# Shaping a nanobody against ribosomal protein uL18

Target, large ribosomal subunit protein uL18: MDKKVSRLRRAVPTRRKIAQLRVHRLSVFRSNLHIYANIISPEGDRVLVSASTLEAEVRAQLGGAGKGGNATAAALVGKRVAEKAKAAGIELVAFDRSGFRYHGRVKALAEAAREAGLKF

Starting nanobody: EVQLVESGGGLVQPGRSLTLSCAASGFTVKNNFMGWYRQAPGKQRELVAAIFINGTHYADSVKGRFTISRDNAKNSIYLQMNSLRPEDTALYYCALWERGSVAFDADGYPYWGQGTQVTVSS

Modelled complex:
């Protein structure tokens, strides 16, 4: 089973457990070049806010020279998604790693989001 | 084995107060998620209050009326419920989320208590 399919299979039980908590969900996804963060409604059917290394504001803060594939970029995305969530009145989330391990870019994003005021 | 034991529920009149307690045993991890959920008959379980390393959270329906607190030495949390209303009638559950560095990490498993009934009625 390749890494993508294995990762997706790991994410399914996690999302069922989060649904039982009935809170907003911070879902993280990464590729080699980018990292993405979405805040999903408690019902699981709507993306309410998002941030990623594809955003022009994020790329500008990375100086154009930085790629979306490092921990610094991940931290900026975490801060950005948390700022957007707070503007939308969202402070409590369940963290969904989408099957990725809690280290590296995923951890950097999560810690930056927590430092910016998201509770999880 | 982890056990969560809720107590303090009962029948009360609207406008009165109750304090719920939840004692955890068989587990001594602090800095984890602990919280209160409630479930009314025929409805889905909903989060009422939660306590994290970096603060607390309350459902909009209970803000200003309910206060969650934690005693880490006793592995216990409390829910002070003031100005109770009939719509607060529910089975109240204590929850413990066993994940150290990410309190609401979806890879963690929540532990649930058996619940304590709160009935607010004239």
């Amino acid at each position: 089973m390749d890494k993508k399919v294995s990762r997706l299979r790991r994410a399914v039980p996690t999302r069922r457990k989060i649904a039982q908590l009935r809170v907003h969900r911070l879902s993280v996804f990464r590729s080699n070049l980018h990292i993405y963060a979405n805040i999903i409604s408690p019902e699981g059917d709507r993306v309410l806010v998002s941030a990623s290394t594809l955003e022009a504001e994020v790329r500008a803060q990375l100086g154009g020279a930085g790629k979306g594939g490092n921990a610094t970029a991940a931290a900026l995305v975490g801060k950005r998604v948390a700022e957007k969530a707070k503007a939308a009145g969202i402070e409590l989330v369940a963290f969904d790693r989408s099957g990725f391990r809690y280290h590296g870019r995923v951890k950097a994003l999560a810690e930056a989001a927590r430092e910016a005021g998201l509770k999880f | 084995e982890v056990q969560l034991v809720e107590s303090g529920g009962g029948l009360v009149q609207p406008g009165r107060s109750l304090t719920l307690s939840c004692a955890a045993s068989g587990f001594t991890v602090k800095n984890n998620f602990m919280g209160w959920y409630r479930q009314a008959p025929g409805k889905q379980r909903e989060l009422v209050a939660a306590i994290f390393i970096n603060g607390t959270h309350y459902a909009d329906s209970v803000k200003g009326r309910f206060t969650i607190s934690r005693d880490n030495a006793k592995n216990s949390i409390y829910l002070q419920m003031n100005s109770l209303r009939p719509e607060d009638t529910a089975l109240y559950y204590c929850a413990l989320w066993e994940r150290g560095s990410v309190a609401f990490d979806a890879d963690g498993y929540p532990y649930w208590g058996q619940g304590t009934q709160v009935t607010v009625s004239s």

The site spans a target helix (T14, K17, I18, L21) and a strand with nearby loops (E91 to R97, Y102, K119, F120). The binder's CDR3 loop touches both regions, while CDR2 lies against target E91, L92, K119 and F120. Numbering is sequential along each chain, rather than by an antibody scheme.

All structures and effects here are computed predictions, plausible but untested by experiment. Each design modifies the running best, initially the starting nanobody.

## The strand edge and its flanks

What does F to Y at position 104 do?

Prediction: The swap is predicted to diminish binding. Binder F104 nestles among target L21, V23, L92, V93, A94 and F120, with a backbone hydrogen bond to F95. The tyrosine design has no reliable pose, but its hydroxyl probably suits this oily pocket poorly.

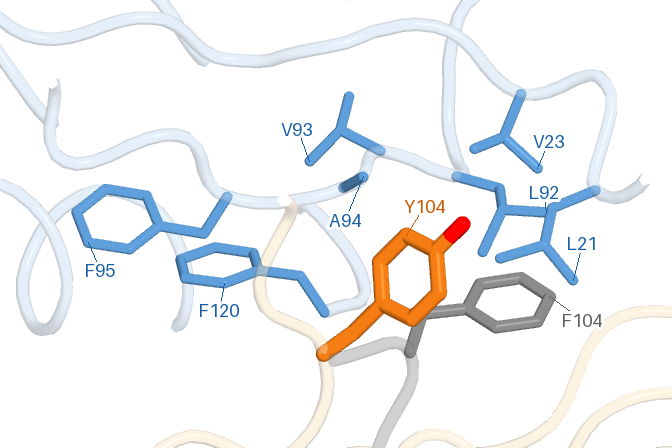
F (gray) to Y (orange) at position 104, with target residues including L21, L92 and F120 in blue. The close-ups each come from a single predicted structure, whose polar contacts are dashed; only those that persist from model to model count as bonds in the text.

How about H to Y at position 57 with V to L at position 102?

Prediction: Predicted binding is weaker. Binder H57 hydrogen-bonds to target E91 and touches L92, while binder V102 rests on target Y102. Either larger replacement might fit badly, though the new pose is too uncertain to tell.

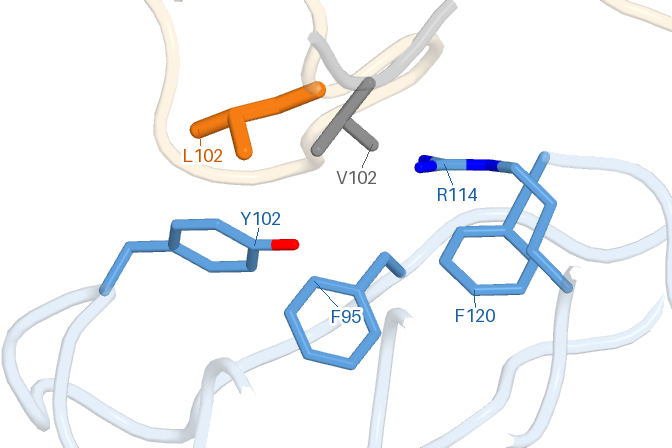
V to L at position 102, near target F95, Y102, R114 and F120.

What follows from R to Y at position 99?

Prediction: Predicted binding is greatly reduced. Binder R99, in CDR3, lies near the likewise positive target R97, so removing its charge might seem helpful. Yet the design cannot be placed confidently, and the contacts do not explain why.

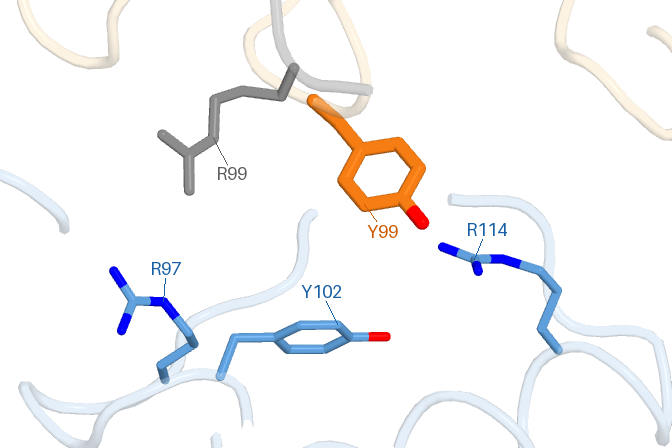
R to Y at position 99, overlaid on the earlier pose beside target R97, Y102 and R114.

What about W to S at position 97 with F to H at position 104?

Prediction: The pair is predicted to diminish binding sharply. Both original binder rings touch target L21. Serine is much smaller and histidine more polar, so lost hydrophobic packing is a plausible cause, although no dependable pose emerges.

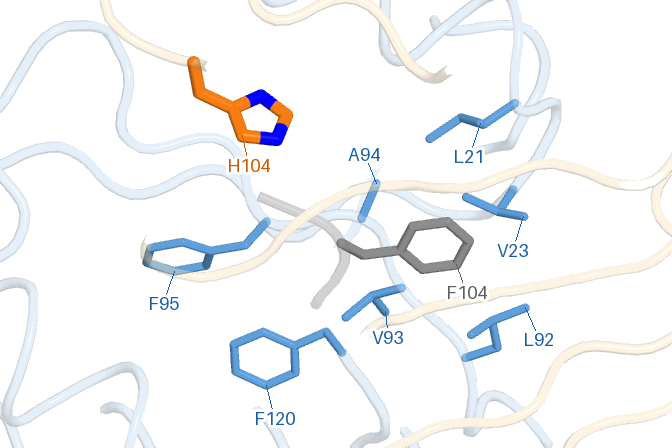
F to H at position 104, overlaid on the earlier pose among target L21, V23, L92 and F120.

## The aromatic patch around target F120

How does A to L at position 103 fare?

Prediction: This swap is predicted to boost binding. Alanine only grazes target R114 and F120, whereas leucine reaches the rings of F95, Y102 and F120, probably shielding them from water. Binder F33 also gains contact with target L21, and binder W97 and F104 with target I18. This becomes the running best.

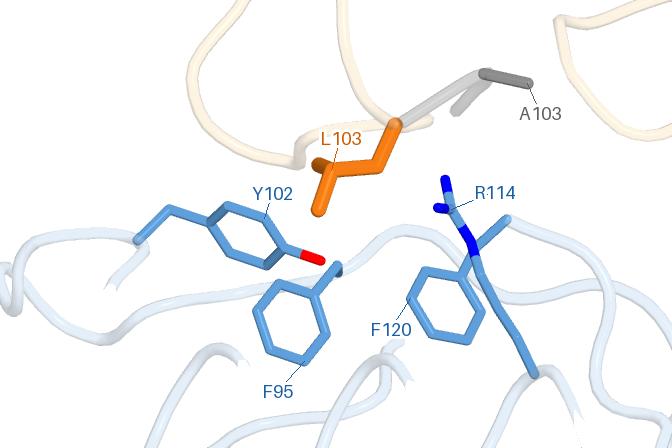
A to L at position 103, beside target F95, Y102 and F120.

What happens with I to R at position 53?

Prediction: Predicted binding is reduced. This CDR2 isoleucine brushes target R114, while arginine finds no lasting partner, perhaps because like charges repel. Binder F33 and F52 also lose target L21 and F120, respectively.

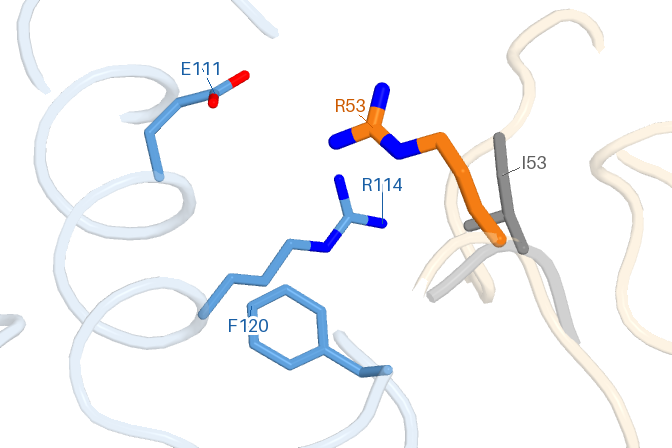
I to R at position 53, near target E111, R114 and F120.

What does L to W at position 103 do?

Prediction: Predicted binding is much weaker. Tryptophan keeps leucine's partners and adds target R97, but binder F33, F104 and D107 lose target L21, L92 and T14, respectively. The bulky ring may lever other residues away.

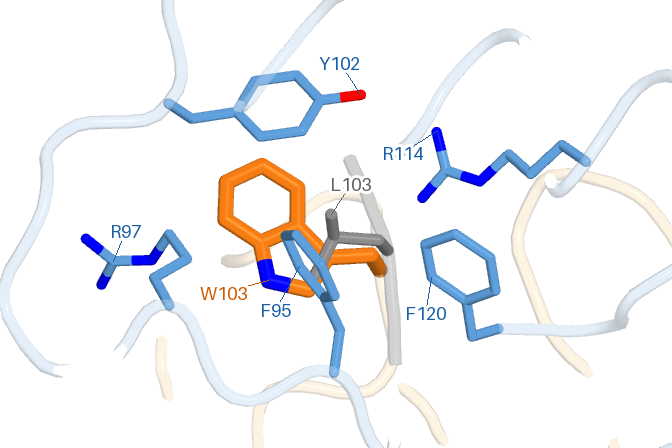
L to W at position 103, beside target F95, R97, Y102 and F120.

## The CDR2 contacts and the helix flank

How about H to N at position 57 with Y to A at position 109?

Prediction: Together they are predicted to diminish binding greatly. Asparagine still touches target L92 but loses the hydrogen bond to E91, and alanine gives up tyrosine's contact with target K17. The binder also shifts, and either shortened side chain could be responsible.

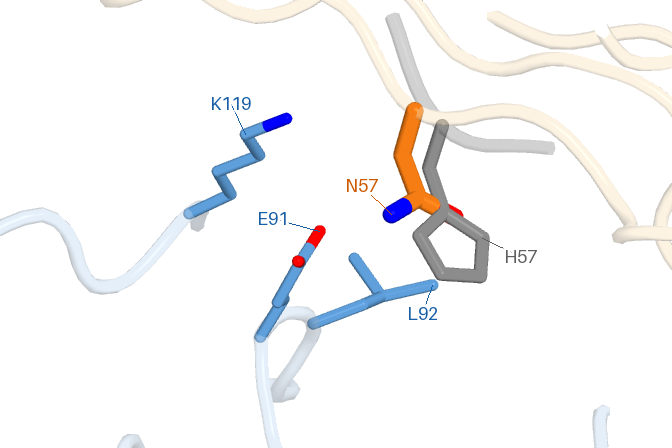
H to N at position 57, near target E91, L92 and K119.

What comes of T to I at position 56 with G to T at position 108?

Prediction: Predicted binding is far weaker. Binder T56 makes a backbone hydrogen bond with target K119, and binder G108 skims target T14 and K17. Losing a hydroxyl or glycine's flexibility could disturb these loops, but the new pose is unresolved.

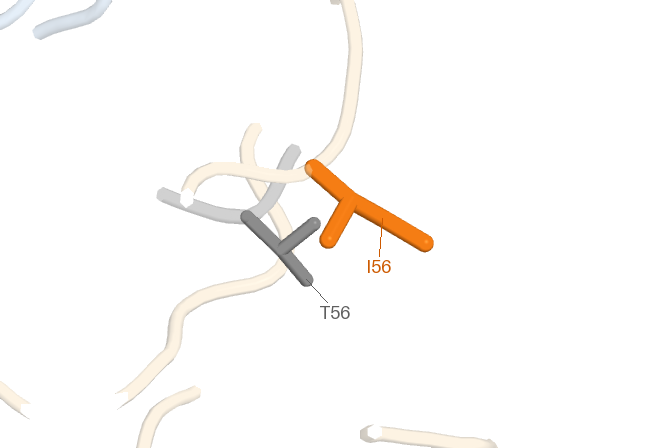
T to I at position 56, with no target residue close enough to draw.

How does F to Y at position 52 fare?

Prediction: Predicted binding is reduced. Phenylalanine lies against target L92, K119 and F120, whereas tyrosine keeps only K119. Its hydroxyl may draw the ring away from the two nonpolar partners.

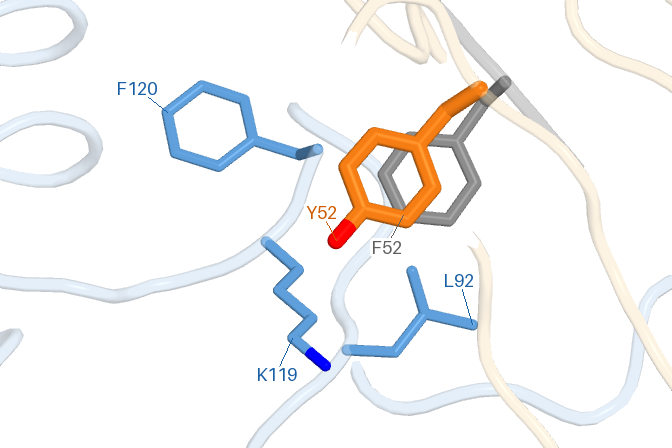
F to Y at position 52, with target L92, K119 and F120.

## Around target F95 and R114

What happens with L to G at position 103?

Prediction: Predicted binding is essentially unchanged. Glycine gives up the aromatic patch and merely grazes target R114. However, binder V102 now meets target F95 and F120, and binder D105 meets F95, suggesting that a more flexible loop lets neighbours compensate. The running best keeps leucine.

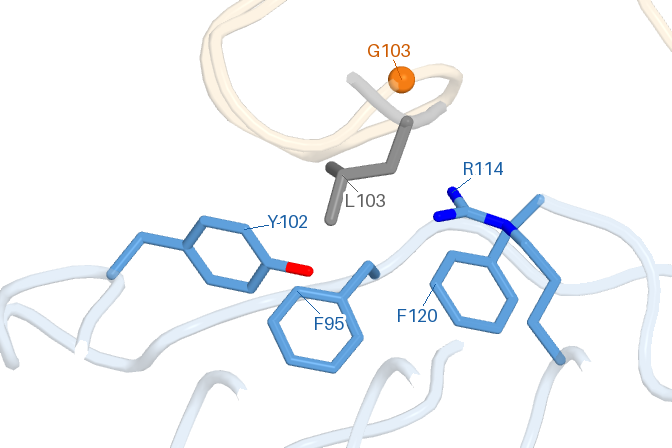
L to G at position 103, near target F95, Y102, R114 and F120.

What about N to R at position 54 with A to V at position 106?

Prediction: Predicted binding is improved. Valine retains alanine's backbone hydrogen bond to target F95 and contact with D96, and its extra methyl groups bring T14 and I18 within reach. Arginine lies against target R114 despite their like charges, where asparagine only brushed it. Added packing may outweigh the salt bridge lost between binder D105 and target R97, though neither swap can be credited alone. Both enter the running best.

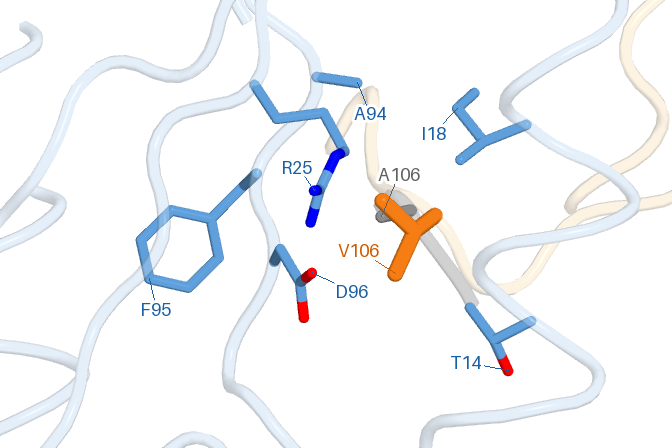
A to V at position 106, among target T14, I18, F95 and D96.

## The hydrophobic centre and its borders

What follows from W to Y at position 97 with F to V at position 104?

Prediction: The pair is predicted to diminish binding severely. Binder W97 spans target K17, I18 and L21, and binder F104 fills the adjacent pocket. Smaller side chains probably leave gaps, though the modelled placement is unreliable.

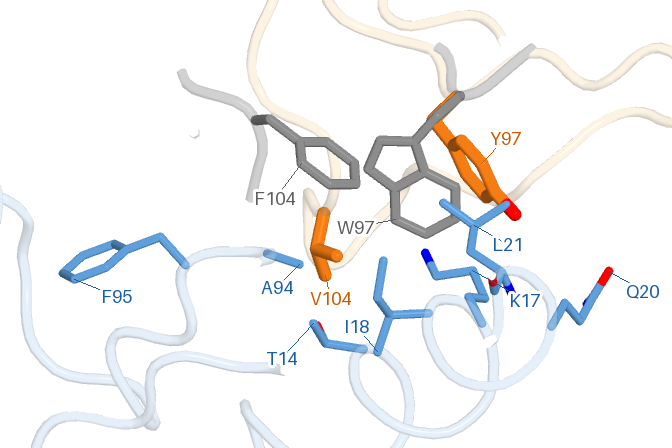
W to Y at position 97 and F to V at position 104, overlaid on the earlier pose near target K17, I18, L21 and F95.

How about A to V at position 50 with L to V at position 103?

Prediction: Predicted binding is much reduced. Binder position 50, previously without a steady partner, now grazes target L92. Binder V103 keeps the aromatic contacts and adds target R114. However, binder F33 loses target L21 and L92, and binder Q44 stops packing against target R22, so either branched valine may unsettle the wider fit.

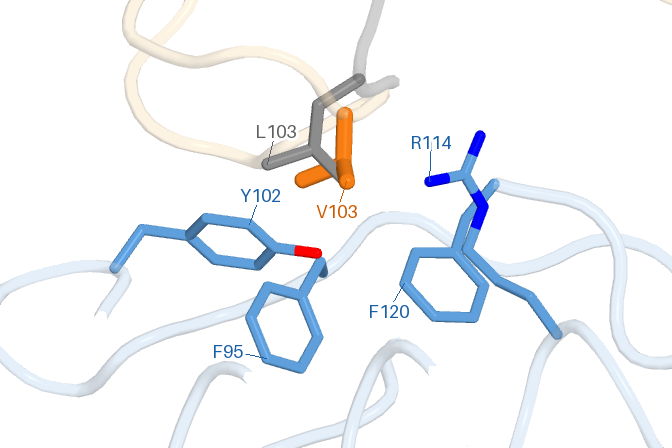
L to V at position 103, beside target F95, Y102, R114 and F120.

What comes of H to Y at position 57 with G to P at position 108?

Prediction: Predicted binding is far weaker. Tyrosine may forfeit histidine's hydrogen bond to target E91, and proline may strain the loop where glycine skims target K17. Without a trustworthy pose, both ideas remain tentative.

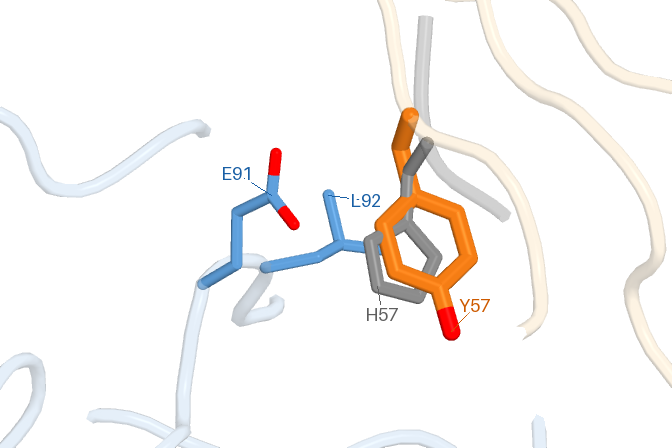
H to Y at position 57, near target E91 and L92.

What does D to L at position 105 do?

Prediction: The swap is predicted to diminish binding greatly. In the running best, binder D105 touches target F95 and no longer pairs with R97, so its contacts offer little explanation. The leucine design has no clear pose; perhaps aspartate supports the shape of CDR3.

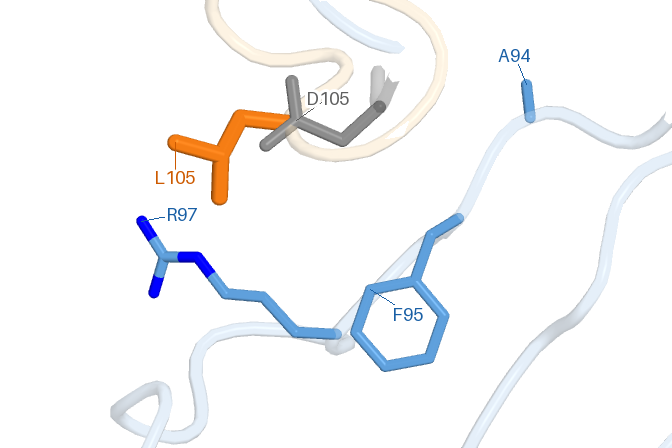
D to L at position 105, near target A94, F95 and R97.

What about R to P at position 54 with L to Q at position 103?

Prediction: Predicted binding is greatly reduced. Proline loses arginine's contact with target R114, and polar glutamine leaves the aromatic patch, only brushing target F120. Binder V102 picks up target F95 and Y102, but binder F33, F52 and Y109 each lose packing. The two swaps' effects cannot be separated.

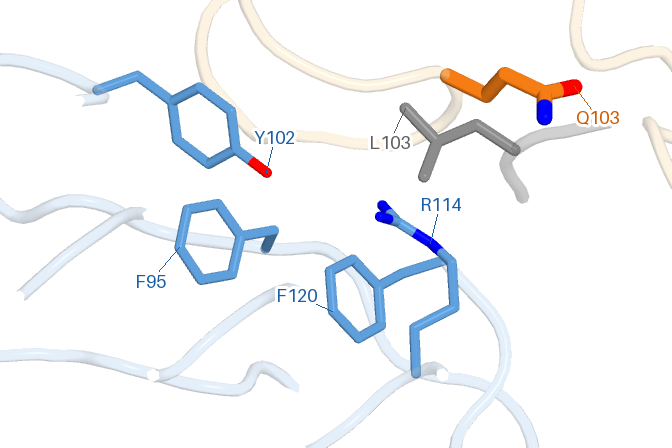
L to Q at position 103, near target F95, Y102 and F120.

## What uL18 wants from a binder

The overall best design: EVQLVESGGGLVQPGRSLTLSCAASGFTVKNNFMGWYRQAPGKQRELVAAIFIRGTHYADSVKGRFTISRDNAKNSIYLQMNSLRPEDTALYYCALWERGSVLFDVDGYPYWGQGTQVTVSS

It carries N to R at position 54, A to L at position 103 and A to V at position 106. Predicted binding is much stronger than at the start, with moderate confidence in the modelled interface.

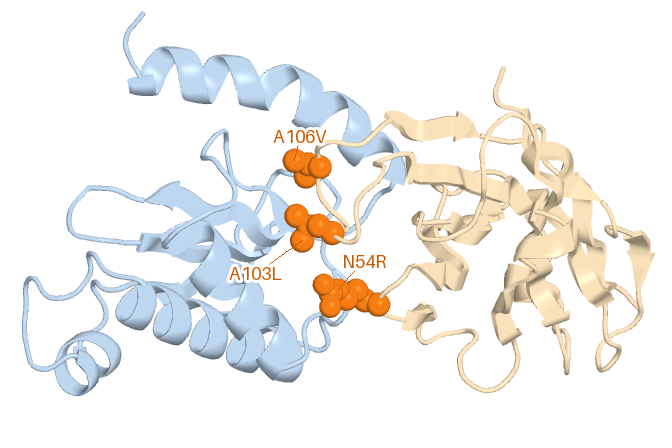
The whole complex, with the target pale blue, the binder pale orange and the changed side chains as orange spheres.

The predictions favor a CDR3 that hydrogen-bonds to the backbone of target F95 through binder positions 104 and 106, surrounded by well-sized nonpolar side chains. That means phenylalanine at 104 in the pocket, leucine at 103 on the aromatic patch (though glycine is tolerated) and valine at 106 toward the helix, a swap tested only alongside arginine at 54.

They also favor keeping binder F52, I53, R99 and D105. Paired swaps suggest, less directly, retaining binder H57 for its hydrogen bond to target E91, W97 and Y109 against the helix, and glycine at 108.

Changes to avoid include hydroxyls on the rings at 52 and 104, tryptophan at 103, and swaps that gain a local contact while loosening the rest of the interface.